The nanobody covers one flank of the bacterial ribosome hibernation promoting factor, where the N-terminal strand runs beside a helix. This surface offers an exposed backbone edge, a hydrophobic seam, and a row of polar and charged side chains.

Target sequence: MNLTISGHHLEVTPALRSYVTSKLDRVTRHFDQVVDVKVLLSVENKQEKDKRQRAECRIGVKGNDLFAESAHEDLYAAVDELVDKLDRQVAKHKEKLQSHDRAAAKHLM

Starting nanobody: QVQLVESGGGLVQPGGSLRLSCAASGFTFSEYQMNWVRQPPGKGLEWVSGISRNGIFTTYADSVEGRFTIIRDNDKKMVYLQMTSLKTEDTAVYYCAKDRGVGSRGGGDLSAFESEGQGTQVTVSS

This is the structural model for those sequences.
């Protein structure tokens, strides 16, 4: 699977690619519905310095997308927060799939 | 002993293909991301491609995307670089490197990558 990491007003260095790849590996390790992953890292011109570094991610799953975003004064911290949000969304998506299966089984009884 | 042994290089014409191999030993291979870096004649190291621990994610330098494919086999402790549509600009010594993925705030672009081997020479020439 190709991981797309793009930058807006910042250079995406090999070290930064390595960090993002390592963090996303954790999120998707046990989630085999993933089709693609796109990450955008950006610097925004905001007065709130603690919101200038932005990270956003779209995880494509079959027929759906999972999306999260974060902002922080430190780009690595923004990525960390992004990954935490994605972890929760992946868990929520898996619970929805399990609930539909459980409901279907209940009707057959 | 940590060892990374690159092979598969050679002389090839522009437009040709090569597959590089990297055999790893002496460390827990599956706990590391793996990368290919290269050193063109008379220049410093430049990053080429990376692959996540389980092989799910691959990343590429803009100059090689669409032409090169990185692959890993954790059972055999191997990393490969399948190169196609080779250009004279791809001439370099190619090294594989292990990488824990911890980032390097304020460090150099390649400081996170640990190259151990002798490399393998790729020469693209008419």
């Amino acid at each position: 699977m190709n991981l797309t990491i793009s930058g807006h007003h910042l250079e995406v260095t090999p070290a930064l690619r390595s960090y993002v790849t390592s963090k996303l590996d954790r999120v998707t390790r046990h989630f085999d519905q993933v089709v693609d992953v796109k990450v955008l890292l950006s610097v925004e011109n905001k007065q709130e310095k603690d919101k200038r570094q932005r990270a956003e991610c779209r995880i494509g799953v079959k027929g759906n997308d999972l999306f999260a975003e974060s902002a922080h004064e430190d780009l690595y911290a923004a990525v960390d927060e992004l990954v935490d949000k994605l972890d929760r969304q992946v868990a929520k998506h898996k619970e929805k799939l399990q609930s539909h299966d459980r409901a279907a089984a209940k009707h057959l009884m | 002993q940590v060892q990374l042994v690159e092979s598969g290089g050679g002389l090839v014409q522009p437009g040709g293909s090569l597959r590089l191999s990297c055999a790893a030993s002496g460390f827990t291979f599956s706990e590391y991301q793996m990368n290919w870096v290269r050193q063109p004649p008379g220049k410093g190291l430049e990053w080429v491609s990376g692959i996540s621990r389980n092989g799910i994610f691959t990343t590429y330098a803009d100059s090689v995307e669409g032409r090169f494919t990185i692959i890993r086999d954790n059972d055999k402790k191997m990393v490969y670089l399948q190169m196609t549509s080779l250009k004279t600009e791809d001439t370099a010594v190619y090294y594989c490197a292990k990488d824990r993925g911890v980032g390097s705030r304020g460090g150099g672009d390649l400081s996170a990558f640990e190259s151990e081997g002798q490399g393998t020479q790729v020469t693209v020439s008419s």

All structures and binding outcomes here are computed, not measured. Residues are numbered sequentially along each chain, not by an antibody scheme. Each variant is made from the parent sequence, meaning the best design up to that point.

## Variant 1: F57H

The binder's F57, in CDR2, lies across the seam against target M1, L3, L24, D25, T28 and V37. Next to the parent sequence, the F57H variant is predicted to bind far worse. No reliable pose emerges, plausibly because a polar imidazole suits this largely hydrophobic patch poorly.

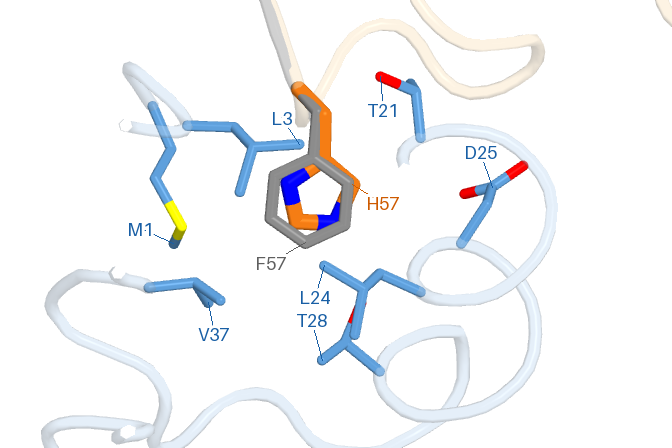
F57H laid onto the parent's pose, with the old side chain gray, the new one orange, and target residues including L3, L24 and T28 blue. Throughout, dashed lines are the polar contacts of just the one model drawn; the text follows the consensus of the predictions, so the two can differ.

## Variant 2: F57L

Leucine replaces the same aromatic ring. With F57L, the modelled complex seems more tightly bound, and the mutation is carried forward. L57 rests against target L3, T21, L24 and T28, while binder Y60 gains contact with target N2. A compact aliphatic group may let the neighboring backbone settle closer to the target strand.

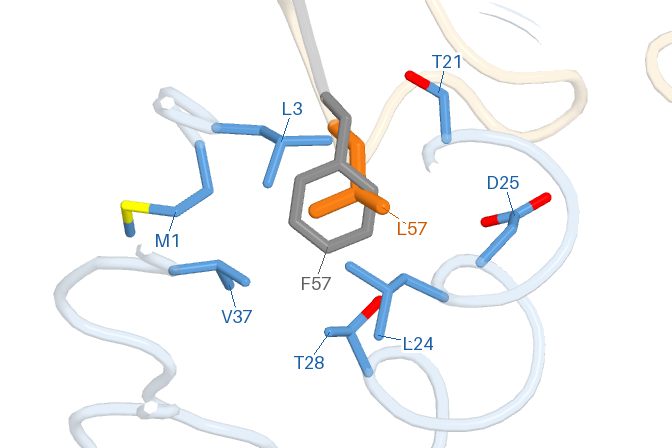
F57L among target M1, L3, T21, L24, D25, T28 and V37.

## Variant 3: Q33S

In CDR1, Q33 hydrogen-bonds to the side chain of target S18 and the backbone of S18 and S22, and leans on T21 and S22. The computed effect of Q33S on binding is strongly detrimental. The binder's placement becomes uncertain, and serine is probably too short to maintain this network.

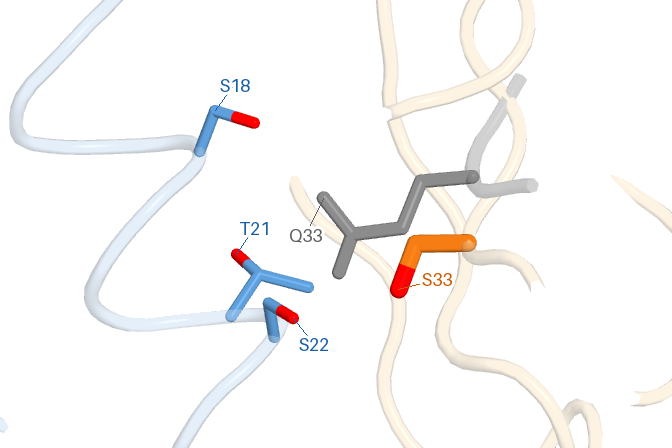
Q33S beside target S18, T21 and S22.

## Variant 4: L57M

Methionine replaces the leucine that meets target L3, T21, L24 and T28. Compared with the parent sequence, L57M is expected to bind much more weakly. No dependable structure shows why, but since both residues are hydrophobic, methionine's shape or flexibility may be the cost.

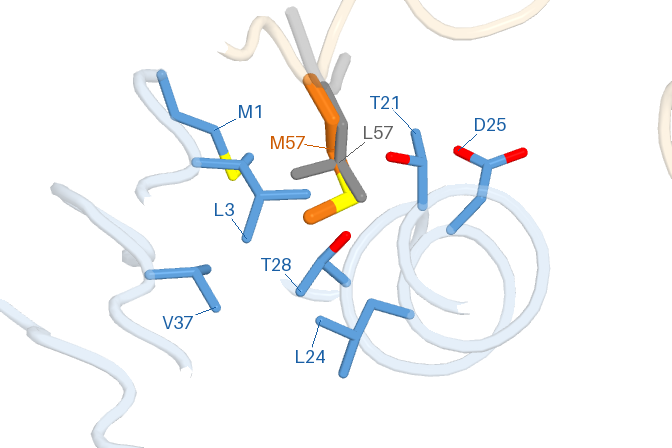
L57M with target residues including L3, T21, L24 and T28.

## Variant 5: R53A

In the current parent, R53 of CDR2 forms a salt bridge with target D25. With R53A, the predicted complex seems far more loosely bound. Its geometry is unresolved, but alanine removes both charge and reach, either of which may help hold this loop against the helix.

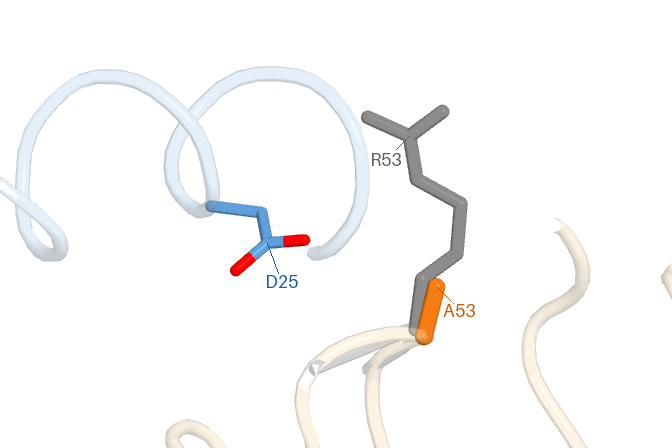
R53A laid onto the parent's pose near target D25.

## Variant 6: R105K

Away from the seam, binder R105 pairs with target D74 and lies against Y76. The predicted effect of R105K on binding is neutral, and the parent sequence stands. Lysine makes no steady target contact, and binder N54 loses a hydrogen bond to target D25. The arginine's contacts therefore appear dispensable.

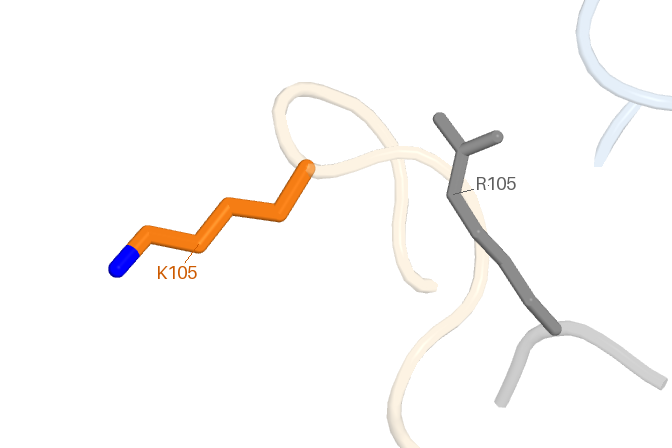
R105K with the parent laid onto the new pose and no target residue near enough to draw.

## Variant 7: D99T

D99, in CDR3, hydrogen-bonds to target S18. Relative to the parent sequence, the D99T variant is computed to bind far worse. It adopts no well-defined pose. Threonine may be unable to reproduce the carboxylate's reach and strength as an acceptor.

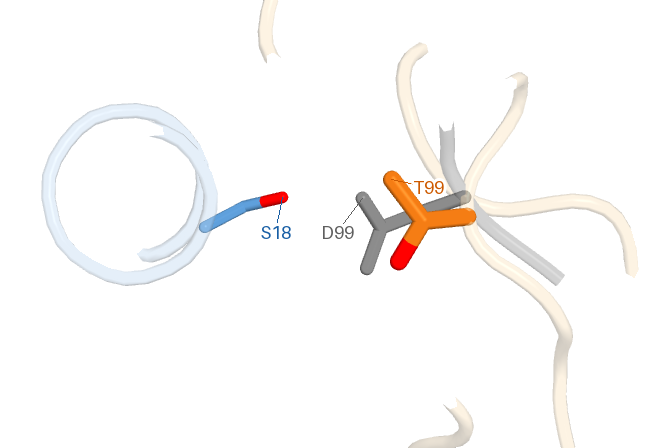
D99T beside target S18.

## Variant 8: R105Y

Tyrosine now replaces the arginine facing target D74 and Y76. With R105Y, the modelled complex seems much more loosely bound, and its contacts cannot be assigned. Because lysine gives up the salt bridge without penalty, the likelier problem is the rigid ring or the loss of positive charge.

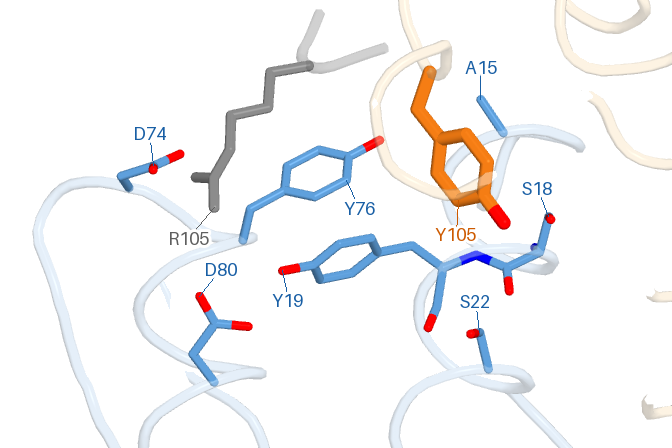
R105Y laid onto the parent's pose, with target residues including Y19, D74 and Y76.

## Variant 9: S52Y

The small S52 of CDR2 only grazes target T21 and D25. The expected effect of S52Y on binding is severely detrimental. No trustworthy pose results, perhaps because a large ring has no room between the loop and the helix.

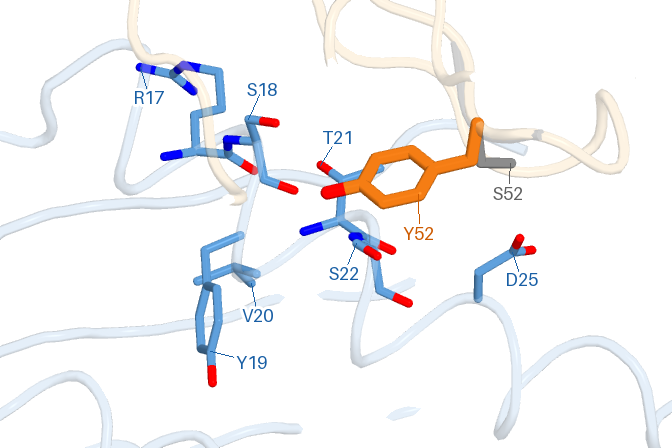
S52Y laid onto the parent's pose, with target residues including T21, S22 and D25.

## Variant 10: S52H

Histidine puts a smaller ring at the same site near target T21 and D25. Next to the parent sequence, S52H is predicted to bind far worse. The arrangement is again uncertain. Together, the two rings suggest that a residue with little contact can still occupy a tight space.

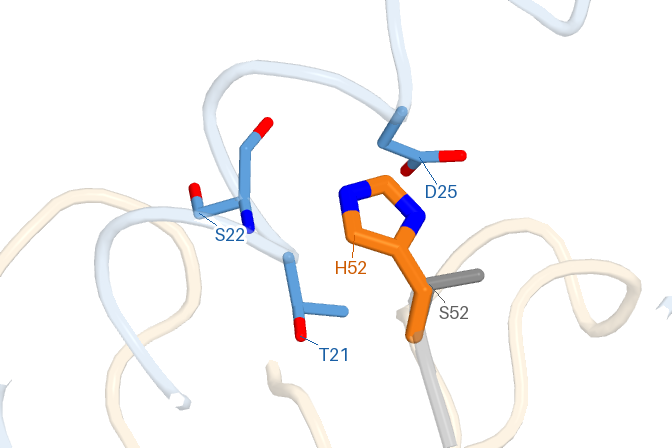
S52H laid onto the parent's pose near target T21, S22 and D25.

## Variant 11: D99G

Glycine removes the CDR3 side chain that bonds to target S18. With D99G, the computed complex seems far more loosely bound and has no settled geometry. Added flexibility may contribute, but the missing carboxylate is the explanation shared with D99T.

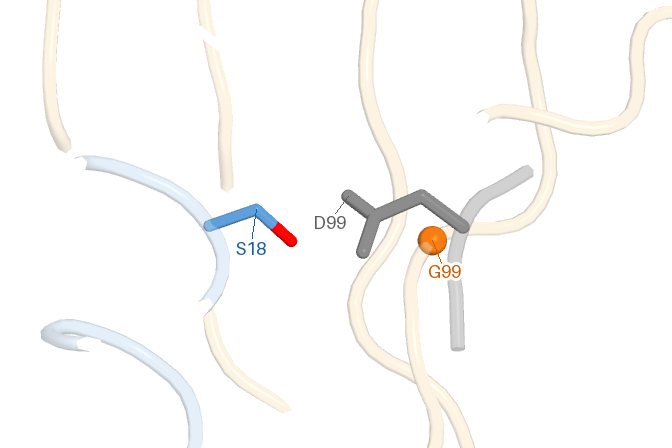
D99G beside target S18.

## Variant 12: N54S and I56K

In CDR2, N54 hydrogen-bonds to target D25, while I56 touches target R29 and pairs backbone to backbone with M1. The predicted effect of N54S with I56K is favorable, and both enter the parent sequence.

S54 bonds to D25 through its backbone and side chain. K56 keeps the backbone pairing, lies along target M1, T28 and R29, bonds to the F31 backbone and forms a salt bridge with D32. Binder S52 gains a hydrogen bond to D25 and binder L57 reaches M1, while binder R53 gives up its salt bridge. Lysine's reach and the serines' fit around D25 could both help, but neither mutation is tested alone.

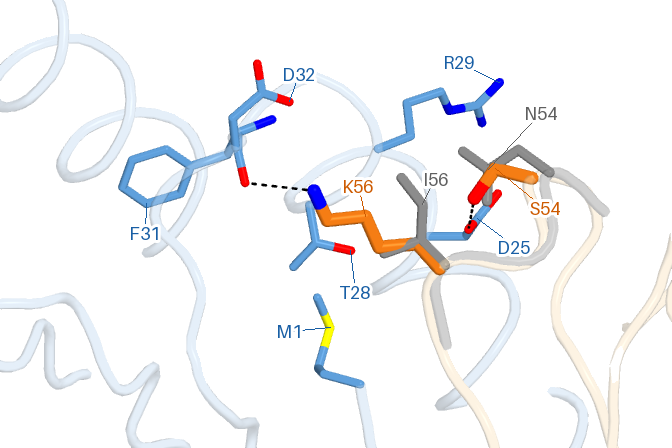
N54S and I56K with target M1, D25, T28, R29, F31 and D32.

## Variant 13: K56D and L57F

Binder K56 extends to target F31 and D32, and binder L57 now sits against M1, L3, L24 and D25. Against the parent sequence, the variant with K56D and L57F is expected to bind much worse. No credible pose is available. Aspartate may repel D32, and phenylalanine trails leucine in the earlier comparison, so both could contribute.

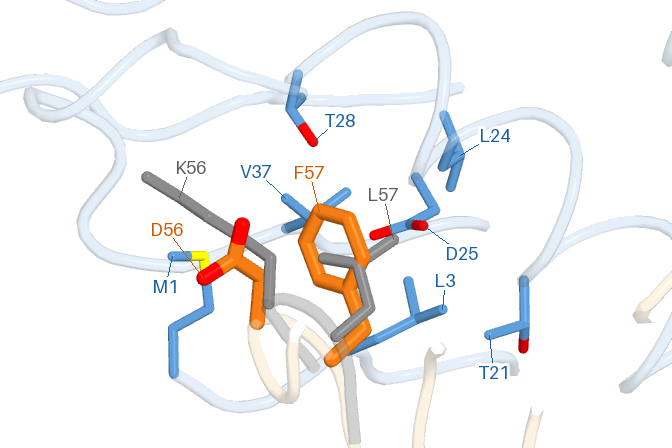
K56D and L57F with target residues including M1, L3, L24 and T28.

## Variant 14: S54R

Arginine replaces the CDR2 serine that hydrogen-bonds to target D25. With S54R, the modelled complex seems more loosely bound. R54 loses those bonds and lies against target R29, which in turn loses contact with binder K56. The missing bonds and the meeting of like charges probably account for the decline.

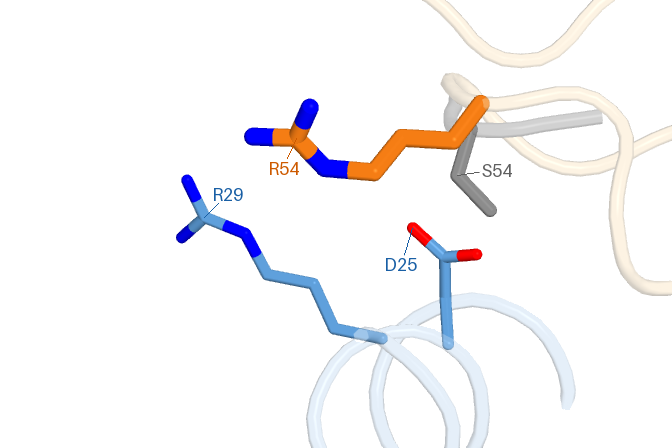
S54R near target D25 and R29.

## Variant 15: G101N and F113V

G101 in CDR3 brushes target S18, Y19 and S22, while binder F113 rests on target P14. The computed effect of G101N with F113V is neutral, and neither is kept. Neither new residue holds a steady contact, though binder S54 now touches target R29. Both sites may be tolerant, or their effects may cancel.

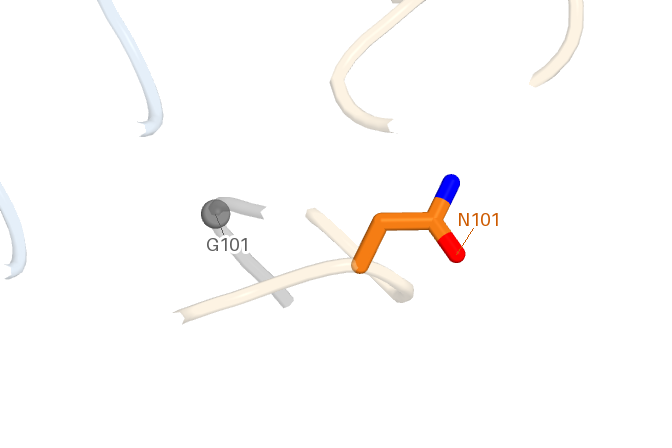
G101N with the parent laid onto the new pose and no target residue near enough to draw.

## Variant 16: Q33M

Methionine replaces the similarly sized CDR1 glutamine that bonds to target S18 and S22. Next to the parent sequence, the Q33M variant is predicted to bind worse. M33 still lies against S18, T21 and S22 but makes no hydrogen bonds, and binder S54 gains contact with target R29. The milder loss than with serine, albeit in a different parent, suggests that both length and the amide matter.

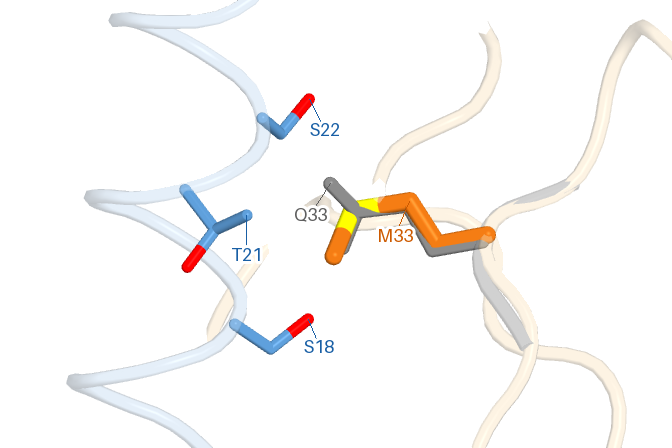
Q33M beside target S18, T21 and S22.

## Variant 17: R105K

Lysine is tried in the current parent, where R105 still engages target D74 and Y76. With R105K, the predicted complex seems about as tightly bound, and arginine stays. K105 only skims those residues, again implying that close contact there adds little.

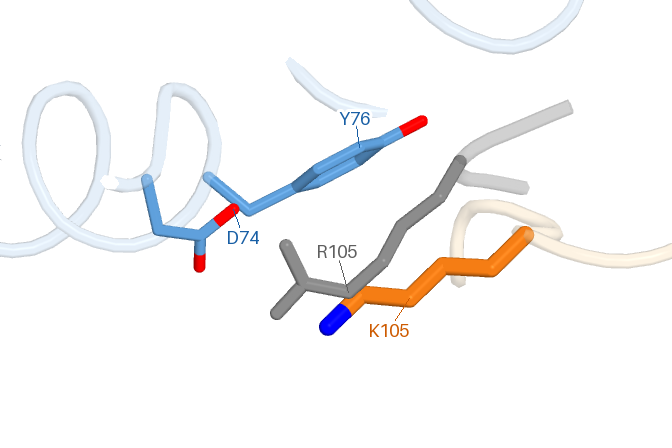
R105K near target D74 and Y76.

## What the target favors

The best design overall is variant 12, which carries N54S, I56K and F57L and is predicted to bind far better than the starting nanobody.

Final sequence: QVQLVESGGGLVQPGGSLRLSCAASGFTFSEYQMNWVRQPPGKGLEWVSGISRSGKLTTYADSVEGRFTIIRDNDKKMVYLQMTSLKTEDTAVYYCAKDRGVGSRGGGDLSAFESEGQGTQVTVSS

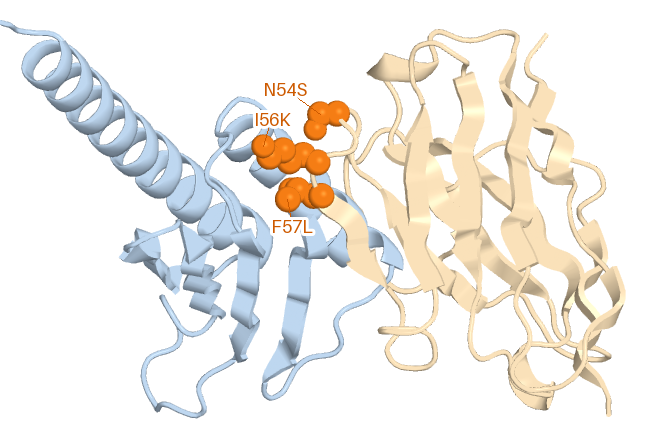
The final complex, with the target pale blue, the binder pale orange, and side chains that differ from the start as orange spheres.

In this confidently modelled interface, binder K56 and T58 pair with the backbone of the target strand, while binder W47, L110 and F113 cover target P14. The predictions favor leucine at binder position 57 for the hydrophobic seam, with glutamine at 33 and aspartate at 99 to hydrogen-bond around target S18. In CDR2 they also favor a small residue at 52, arginine at 53, and the combination of serine at 54 and lysine at 56, facing target D25 and D32. Position 105 accepts either arginine or lysine.

The predictions argue against rings at 52, tyrosine at 105, histidine or methionine at 57, and arginine at 54 beside target R29. Aspartate at 56 is suspect, though untested alone. They also disfavor removing the amide at 33 or the charged side chains at 53 and 99, which appear to anchor the binder along the helix.